# Designing a minibinder against a Clostridium DUF2247 family protein

Target sequence: MKYTLQLLKDNNLECNWNTLYVGRQLGLISHSVVTKFALEIVEYNEDFDNELILELAWDLEEAESDRILESLINQIYGSGINEESIEWDIEKRKWRYCVLSDICKRINDEQGIYEEVEEIFSLFKYPSDMNELFRNISDKHFYSTEKQEDIVNSMKKLISKFSEKELGELNTKN

Starting binder sequence: MQSLEEWRASLKEIIEAIEAIGSTNPKIQNRLELLQIVYRKSESWPPGAQRKVRKLAIKRGKALLAQAIDEQ

Predicted starting complex, target first:
């Protein structure tokens, strides 16, 4: 499933070029989201003066958009980021928080919640800090004898607990 | 070399040429809108500013015009 910047805005999280880059690398957003972000800068930023941002606003093809975005990150920040960077981890966790919150808001059936949580676990490459969440969701899915509504509510509470802890940790990192 | 006023005139000529073709291709229209935004914003630019942006806009605008002509 592909997201938009509205997901970040709905969760009161800021979007910067590293956010876009990580979202692209994780397959969470299409390159058209990067185009729109660049266009808003061209349109509304009084101090706009960067040709790479104009290139991104040009509605580039996917591969070229990704290459220009990487070049822009190097130009603005002095270096790129990779999966070992602190910046990568921060942006990855912002996206994970948003996607998990979306699952809670959008999905109201037990099978659907399990499938999306499993997909998120896989998408983020089976991070060890999600092991307990995934185990508990799986236990509810495979072994619970509760009513469907109670299972769904329990799953959403598990996801919310993980997400609240993640948001708290993001806010302490500055 | 090229003054902001001369550059703005060049960009406007390109924009008007593309508008006259009346392309219905959404990609051409989106790119035309971007050039129109750049043209409007440039009214307030300092004379020596945005040199790389100005060069890119002309290059991309000429390519867009060529594309619009080919799709006629």
């Amino acid at each position: 499933m592909k997201y938009t910047l509205q997901l970040l805005k709905d969760n009161n999280l800021e979007c910067n070029w590293n956010t876009l880059y990580v979202g692209r690398q994780l397959g969470l957003i299409s390159h058209s989201v990067v185009t729109k972000f660049a266009l808003e800068i061209v349109e509304y930023n009084e101090d706009f003066d960067n040709e790479l941002i104009l290139e991104l606003a040009w509605d580039l093809e996917e591969a070229e958009s990704d290459r220009i975005l990487e070049s822009l990150i190097n130009q603005i920040y002095g270096s790129g980021i990779n999966e070992e960077s602190i910046e990568w981890d921060i942006e990855k966790r912002k996206w994970r928080y948003c996607v998990l919150s979306d699952i809670c808001k959008r999905i109201n059936d037990e099978q659907g919640i399990y499938e999306e949580v499993e997909e998120i676990f896989s998408l983020f490459k089976y991070p060890s800090d999600m092991n307990e969440l995934f185990r508990n969701i799986s236990d509810k899915h495979f072994y619970s004898t509760e009513k469907q509504e109670d299972i769904v509510n329990s799953m959403k509470k598990l996801i919310s607990k993980f997400s609240e802890k993640e948001l708290g940790e993001l806010n302490t990192k500055n | 070399m090229q003054s902001l006023e001369e550059w703005r005139a060049s960009l406007k000529e390109i924009i008007e040429a593309i508008e006259a073709i009346g392309s219905t291709n959404p990609k051409i229209q989106n790119r035309l809108e971007l050039l129109q935004i750049v043209y409007r914003k440039s009214e307030s630019w300092p004379p020596g500013a945005q040199r790389k942006v100005r060069k890119l806009a002309i290059k991309r605008g000429k390519a867009l015009l060529a594309q619009a002509i080919d799709e006629q």

All structures and binding changes described here came from a computational model, and none was observed experimentally.

## Round 1

L35I/K41Q reduced predicted binding relative to the starting design, which remained the baseline. On binder helix 2, Ile35 touched target Trp58 as leucine had. Gln41 kept a hydrogen bond to the backbone of target Glu43 but, being neutral, lost the salt bridge to Glu46. Binder Lys27 also lost its bridge to target Asp59, so weaker charge pairing may have been the cost.

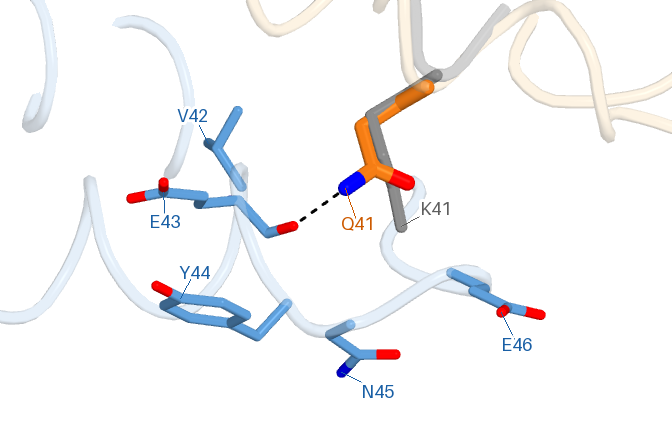
K41Q near target Glu43 and Glu46, with the old side chain gray, the new one orange and target residues blue. Here and below, any dashes link polar atoms that lie close in one sampled model; the description keeps to bonds found in a majority of the models.

## Round 2

L56I/L64R was strongly disfavored by the calculation. On binder helix 3, Leu56 had rested against target Glu51, Leu54 and Glu55, and Leu64 against Trp58. The variant could not be placed reliably, so any role for isoleucine's branching or arginine's charge remained conjecture.

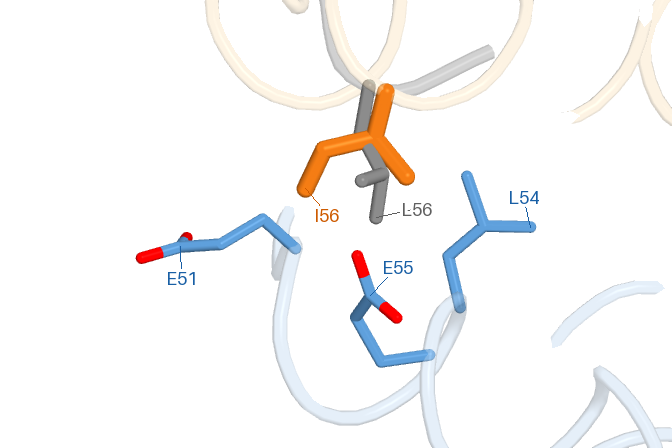
L56I beside target Glu51, Leu54 and Glu55.

## Round 3

R40Q/R60D was predicted to impair binding severely. Binder Arg40 had only grazed target Glu43, whereas Arg60 had formed salt bridges with Glu55 and Glu64 and leaned on Trp58. No dependable binding geometry emerged. Aspartate facing those glutamates would plausibly be repelled, although its effect was not isolated.

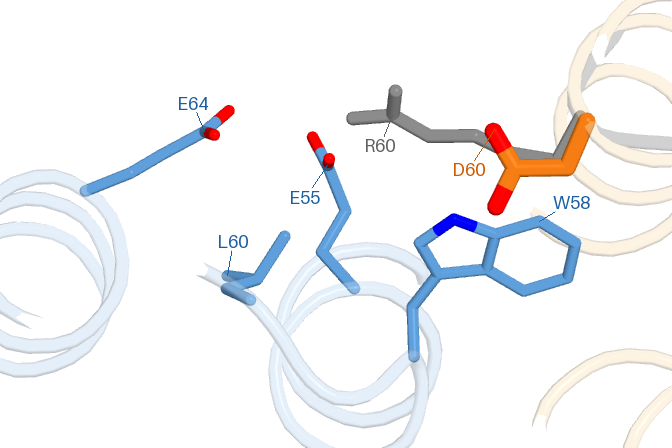
R60D, laid onto the earlier design's pose, with target Glu55, Trp58 and Glu64.

## Round 4

L35F/R40K made the design far less likely to bind, by the model. Binder Phe35 still met target Trp58, while Lys40 found no stable partner. Nearby, binder Arg31 lost its hydrogen bond to the Trp58 backbone, suggesting that the bulky ring may have disturbed the fit.

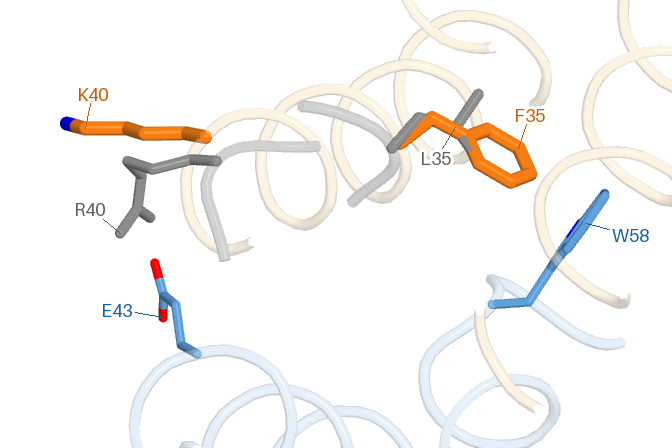
L35F/R40K with target Glu43 and Trp58.

## Round 5

V38L/V53G was expected to hurt binding. Binder Leu38 reached target Val42 and Leu54 more fully than valine had. On helix 3, however, Val53 had nestled against target Phe48, Asp49, Asn50 and Glu51, and glycine left only glancing contacts. Losing that side chain probably outweighed any gain at position 38.

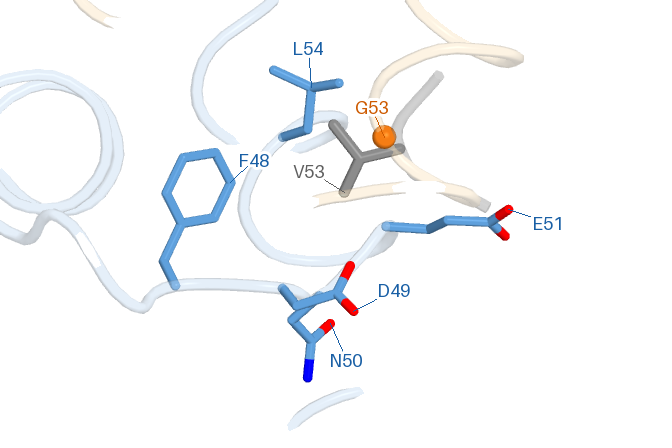
V53G near target Phe48, Asp49, Asn50, Glu51 and Leu54.

## Round 6

R60K improved predicted binding and became the baseline. Binder Lys60 retained the salt bridge to target Glu55 and the contact with Trp58, but gave up the bridge to Glu64. Lysine preserves a positive charge on a long nonpolar stem, though the contacts did not explain its advantage over arginine.

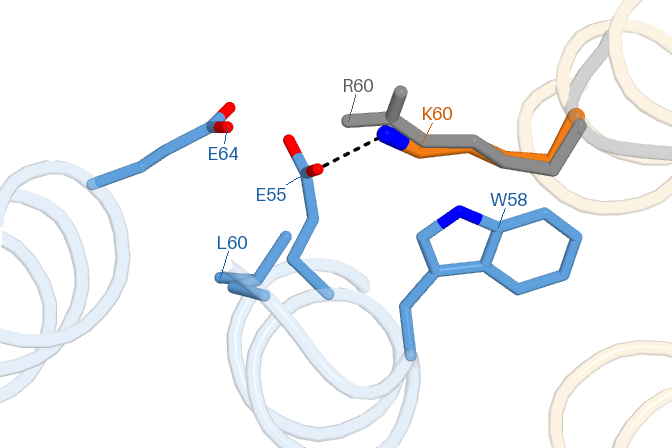
R60K among target Glu55, Trp58, Leu60 and Glu64.

## Round 7

With L34F/L35I, predicted binding was sharply reduced. In the baseline, binder Leu34 lay against target Val42, Leu54, Ala57 and Trp58, with Leu35 also on Trp58. The variant's placement was uncertain. Phenylalanine may have crowded this hydrophobic patch, but L35I had also appeared in an earlier setback.

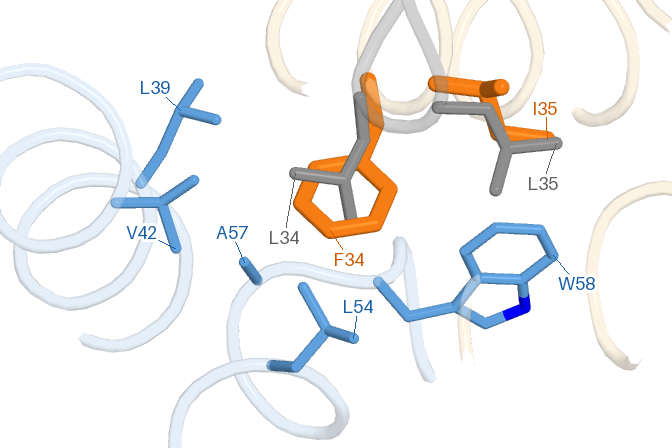
L34F/L35I facing target Val42, Leu54, Ala57 and Trp58.

## Round 8

The calculation heavily disfavored K52Y/L64S. Binder Tyr52 touched target Glu51 as lysine had, while the small, polar Ser64 scarcely reached Trp58. The salt bridge from binder Lys27 to target Asp59 also disappeared. Reduced hydrophobic cover on Trp58 was a plausible cause, though not a separately tested one.

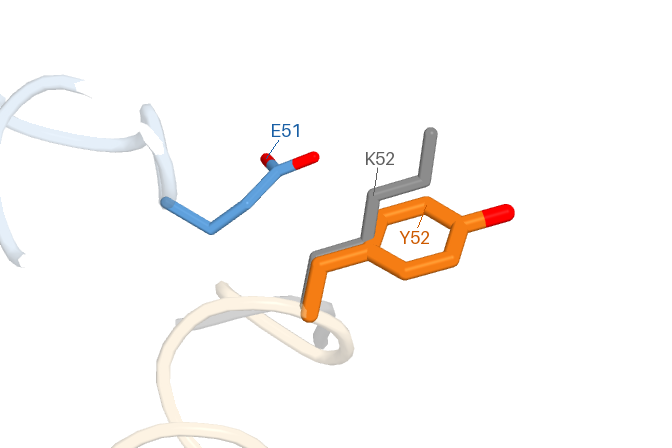
K52Y next to target Glu51.

## Round 9

K60Q was predicted to impair binding. Binder Gln60 stayed against target Trp58 but could not form a salt bridge with Glu55. Together with the arginine, lysine and aspartate variants, this lone replacement pointed to a preference for positive charge here.

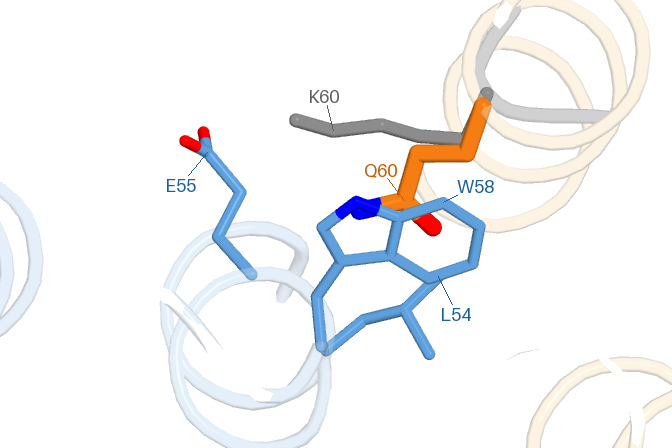
K60Q with target Leu54, Glu55 and Trp58.

## Round 10

R31S/L56F was expected to hurt binding badly. On helix 2, binder Arg31 had hydrogen-bonded to the backbone of target Trp58 and Asp59, whereas the short Ser31 merely touched Trp58. Phe56 kept leucine's partners. Binder residues 50 to 52 gained hydrogen bonds to the target loop at Glu46 and Asp49, but binder Lys27 lost Asp59 and Lys60 lost its bridge to Glu55. The new bonds apparently could not compensate.

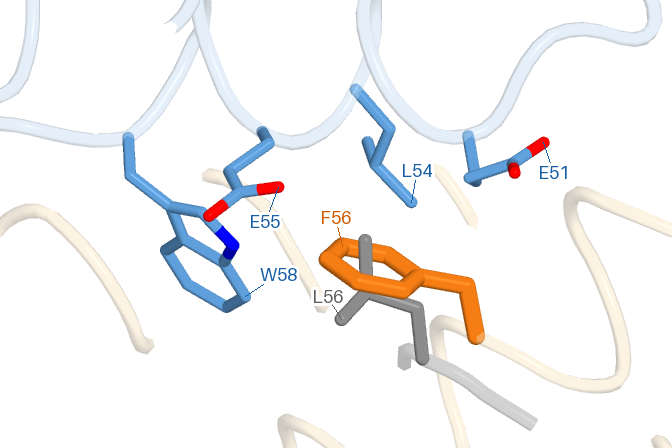
L56F beside target Glu51, Leu54, Glu55 and Trp58.

## Round 11

By the model, Q50E/L64F was much less likely to bind. Gln50, in a binder loop, had hydrogen-bonded to the backbone of target Phe48 and touched Asp49, while Leu64 had covered Trp58. No trustworthy arrangement was found. Glutamate near the acidic loop, extra bulk at position 64, or both could have been responsible.

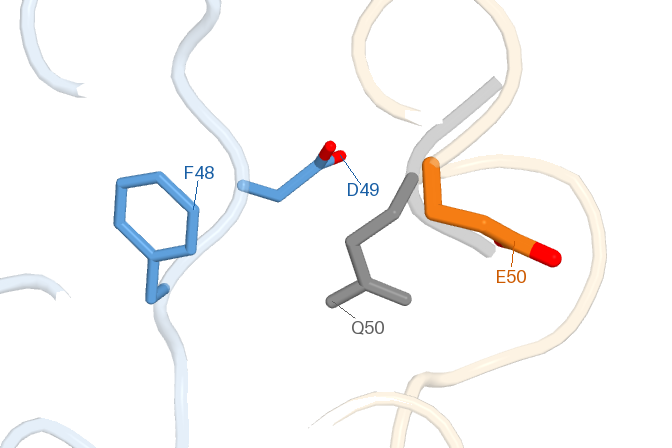
Q50E near target Phe48 and Asp49.

## Round 12

L64V alone reduced predicted binding. Binder Val64 still touched target Trp58, but binder Lys27 no longer lay closely against Asp59. Since every variant replacing Leu64 had fared worse, leucine's reach and shape seemed to matter beyond simple hydrophobicity.

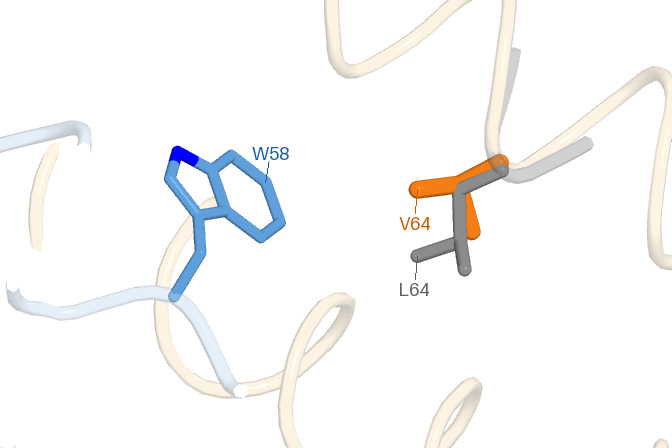
L64V against target Trp58.

## Round 13

K41R/K52G was favored by the calculation and became the baseline. Binder Arg41 kept the backbone hydrogen bond to target Glu43 and also settled against that residue, while Gly52 nearly abandoned Glu51. Binder Asn30 gained contact with target Asp59, and Ile37 with Leu39. Helix 2 appeared better seated, although neither replacement could be credited alone.

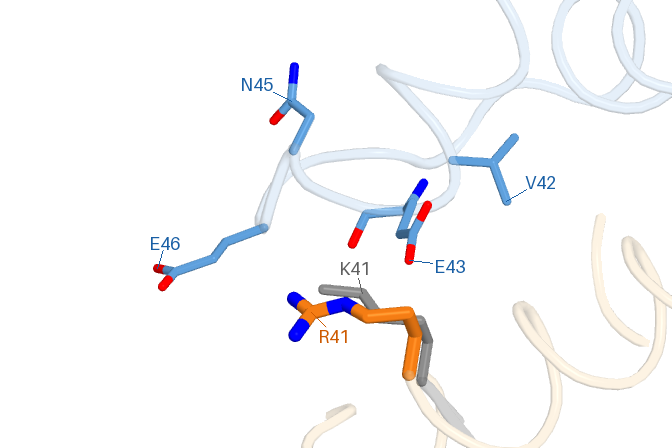
K41R near target Val42, Glu43, Asn45 and Glu46.

## Round 14

L34V/V53I left predicted binding essentially unchanged and was not kept. Binder Val34 held target Ala57 and Trp58 but lost Val42 and Leu54. Binder Ile53 extended to Leu54 and Ile37 picked up Val42, so the hydrophobic coverage may simply have been redistributed. Binder Arg41 also bonded to the target Asn45 backbone, and Lys60 drew against Glu55.

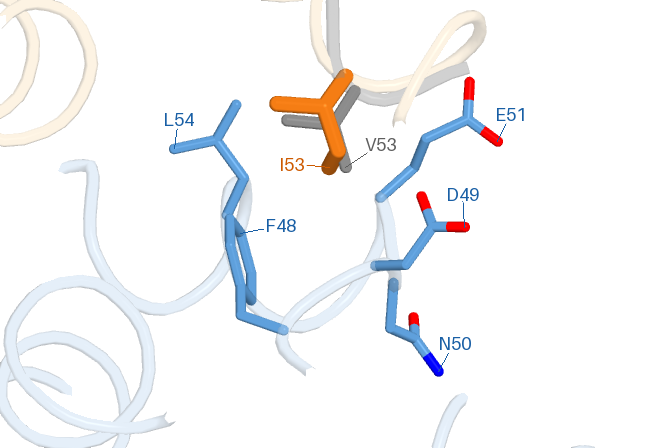
V53I with target Phe48, Asp49, Asn50, Glu51 and Leu54.

## Round 15

R31Q caused a large drop in predicted binding. Binder Gln31 retained its contact and backbone hydrogen bond with target Trp58 but lost the bond to Asp59. Binder Lys27 lost its bridge to Asp59, and Leu34 slipped off target Val42. As serine had hinted, arginine's long, charged side chain, with its multiple hydrogen-bond donors, seemed to anchor this loop.

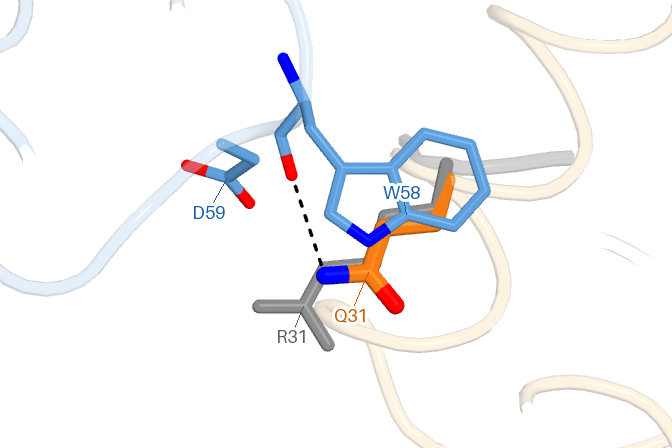
R31Q beside target Trp58 and Asp59.

## Round 16

L34V/A57T was predicted to improve binding and became the baseline. Binder Val34 now touched only target Trp58, and Thr57 on helix 3 brushed Leu54 as lightly as alanine had. As in round 14, binder Ile37 gained target Val42 and Lys60 lay against Glu55. Those shared contacts did not explain why this pair fared better, and neither replacement was tested alone.

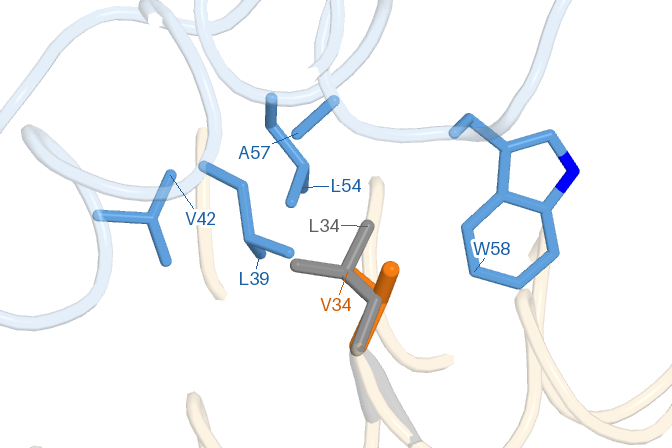
L34V near target Leu39, Val42, Leu54, Ala57 and Trp58.

## Round 17

V38L/Q50N made no appreciable difference to predicted binding, and the baseline stood. Binder Leu38 met target Val42 and Phe48, while Asn50 hydrogen-bonded along the target loop from Glu46 to Asp49. Neighboring binder residues also engaged that loop, but Ile37 lost target Leu39 and Val42, and Trp45 left Phe48. Polar gains may have been offset by hydrophobic losses.

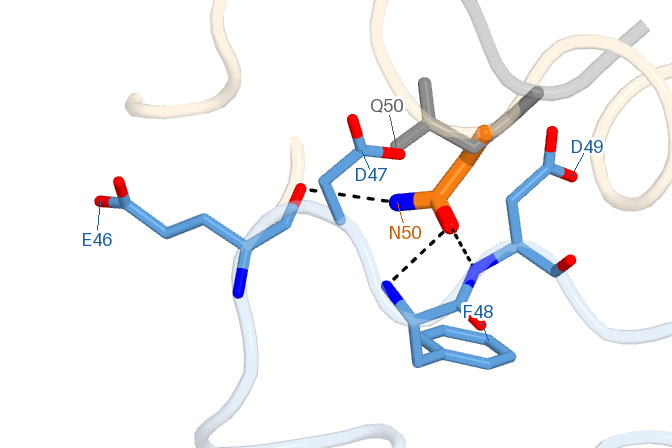
Q50N along target Glu46, Asp47, Phe48 and Asp49.

## The final design

The best design came from round 16 and carried L34V/K41R/K52G/A57T/R60K. Its interface was modelled with confidence, and its predicted binding was far better than that of the starting design.

Final binder sequence: MQSLEEWRASLKEIIEAIEAIGSTNPKIQNRLEVLQIVYRRSESWPPGAQRGVRKLTIKKGKALLAQAIDEQ

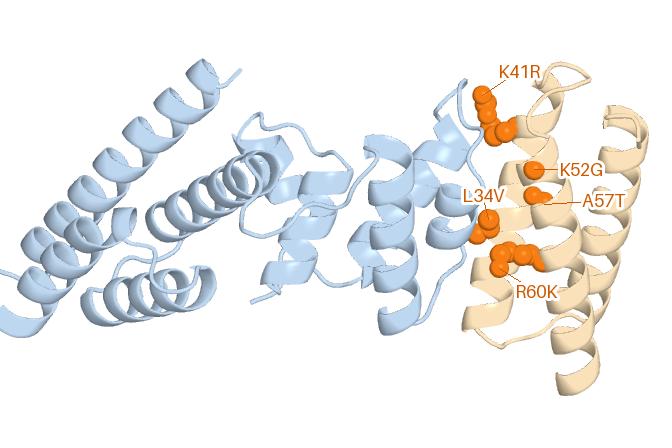
The final complex, with the target pale blue, the binder pale orange and side chains that differ from the start as orange spheres.

## What this target wants

The predictions favored hydrophobic cover around target Trp58, flanked by positive charges facing acidic residues. The clearest preferences, drawn from single replacements, were binder Arg31 to grip the Trp58 and Asp59 backbone, Lys60 to pair with Glu55, and Leu64 to rest on Trp58.

In the final model, binder Val34 and Leu35 completed that cover, Ile37 met target Leu39 and Val42, Val53 lay along target residues 48 to 51, and Leu56 met Leu54. Among the polar contacts, binder Lys27 paired with target Asp59 and Glu61, Arg40 and Arg41 engaged Glu43, and Gln50 bonded to the Phe48 backbone.

The calculations argued against removing the charge at binder position 31 or 60 and against shortening Leu64. Less certainly, because the replacements came in pairs, they disfavored acids at 50 or 60, aromatic rings at 34, 35, 56 or 64, and glycine at 53. Extra hydrogen bonds brought no predicted benefit when established contacts were lost alongside them.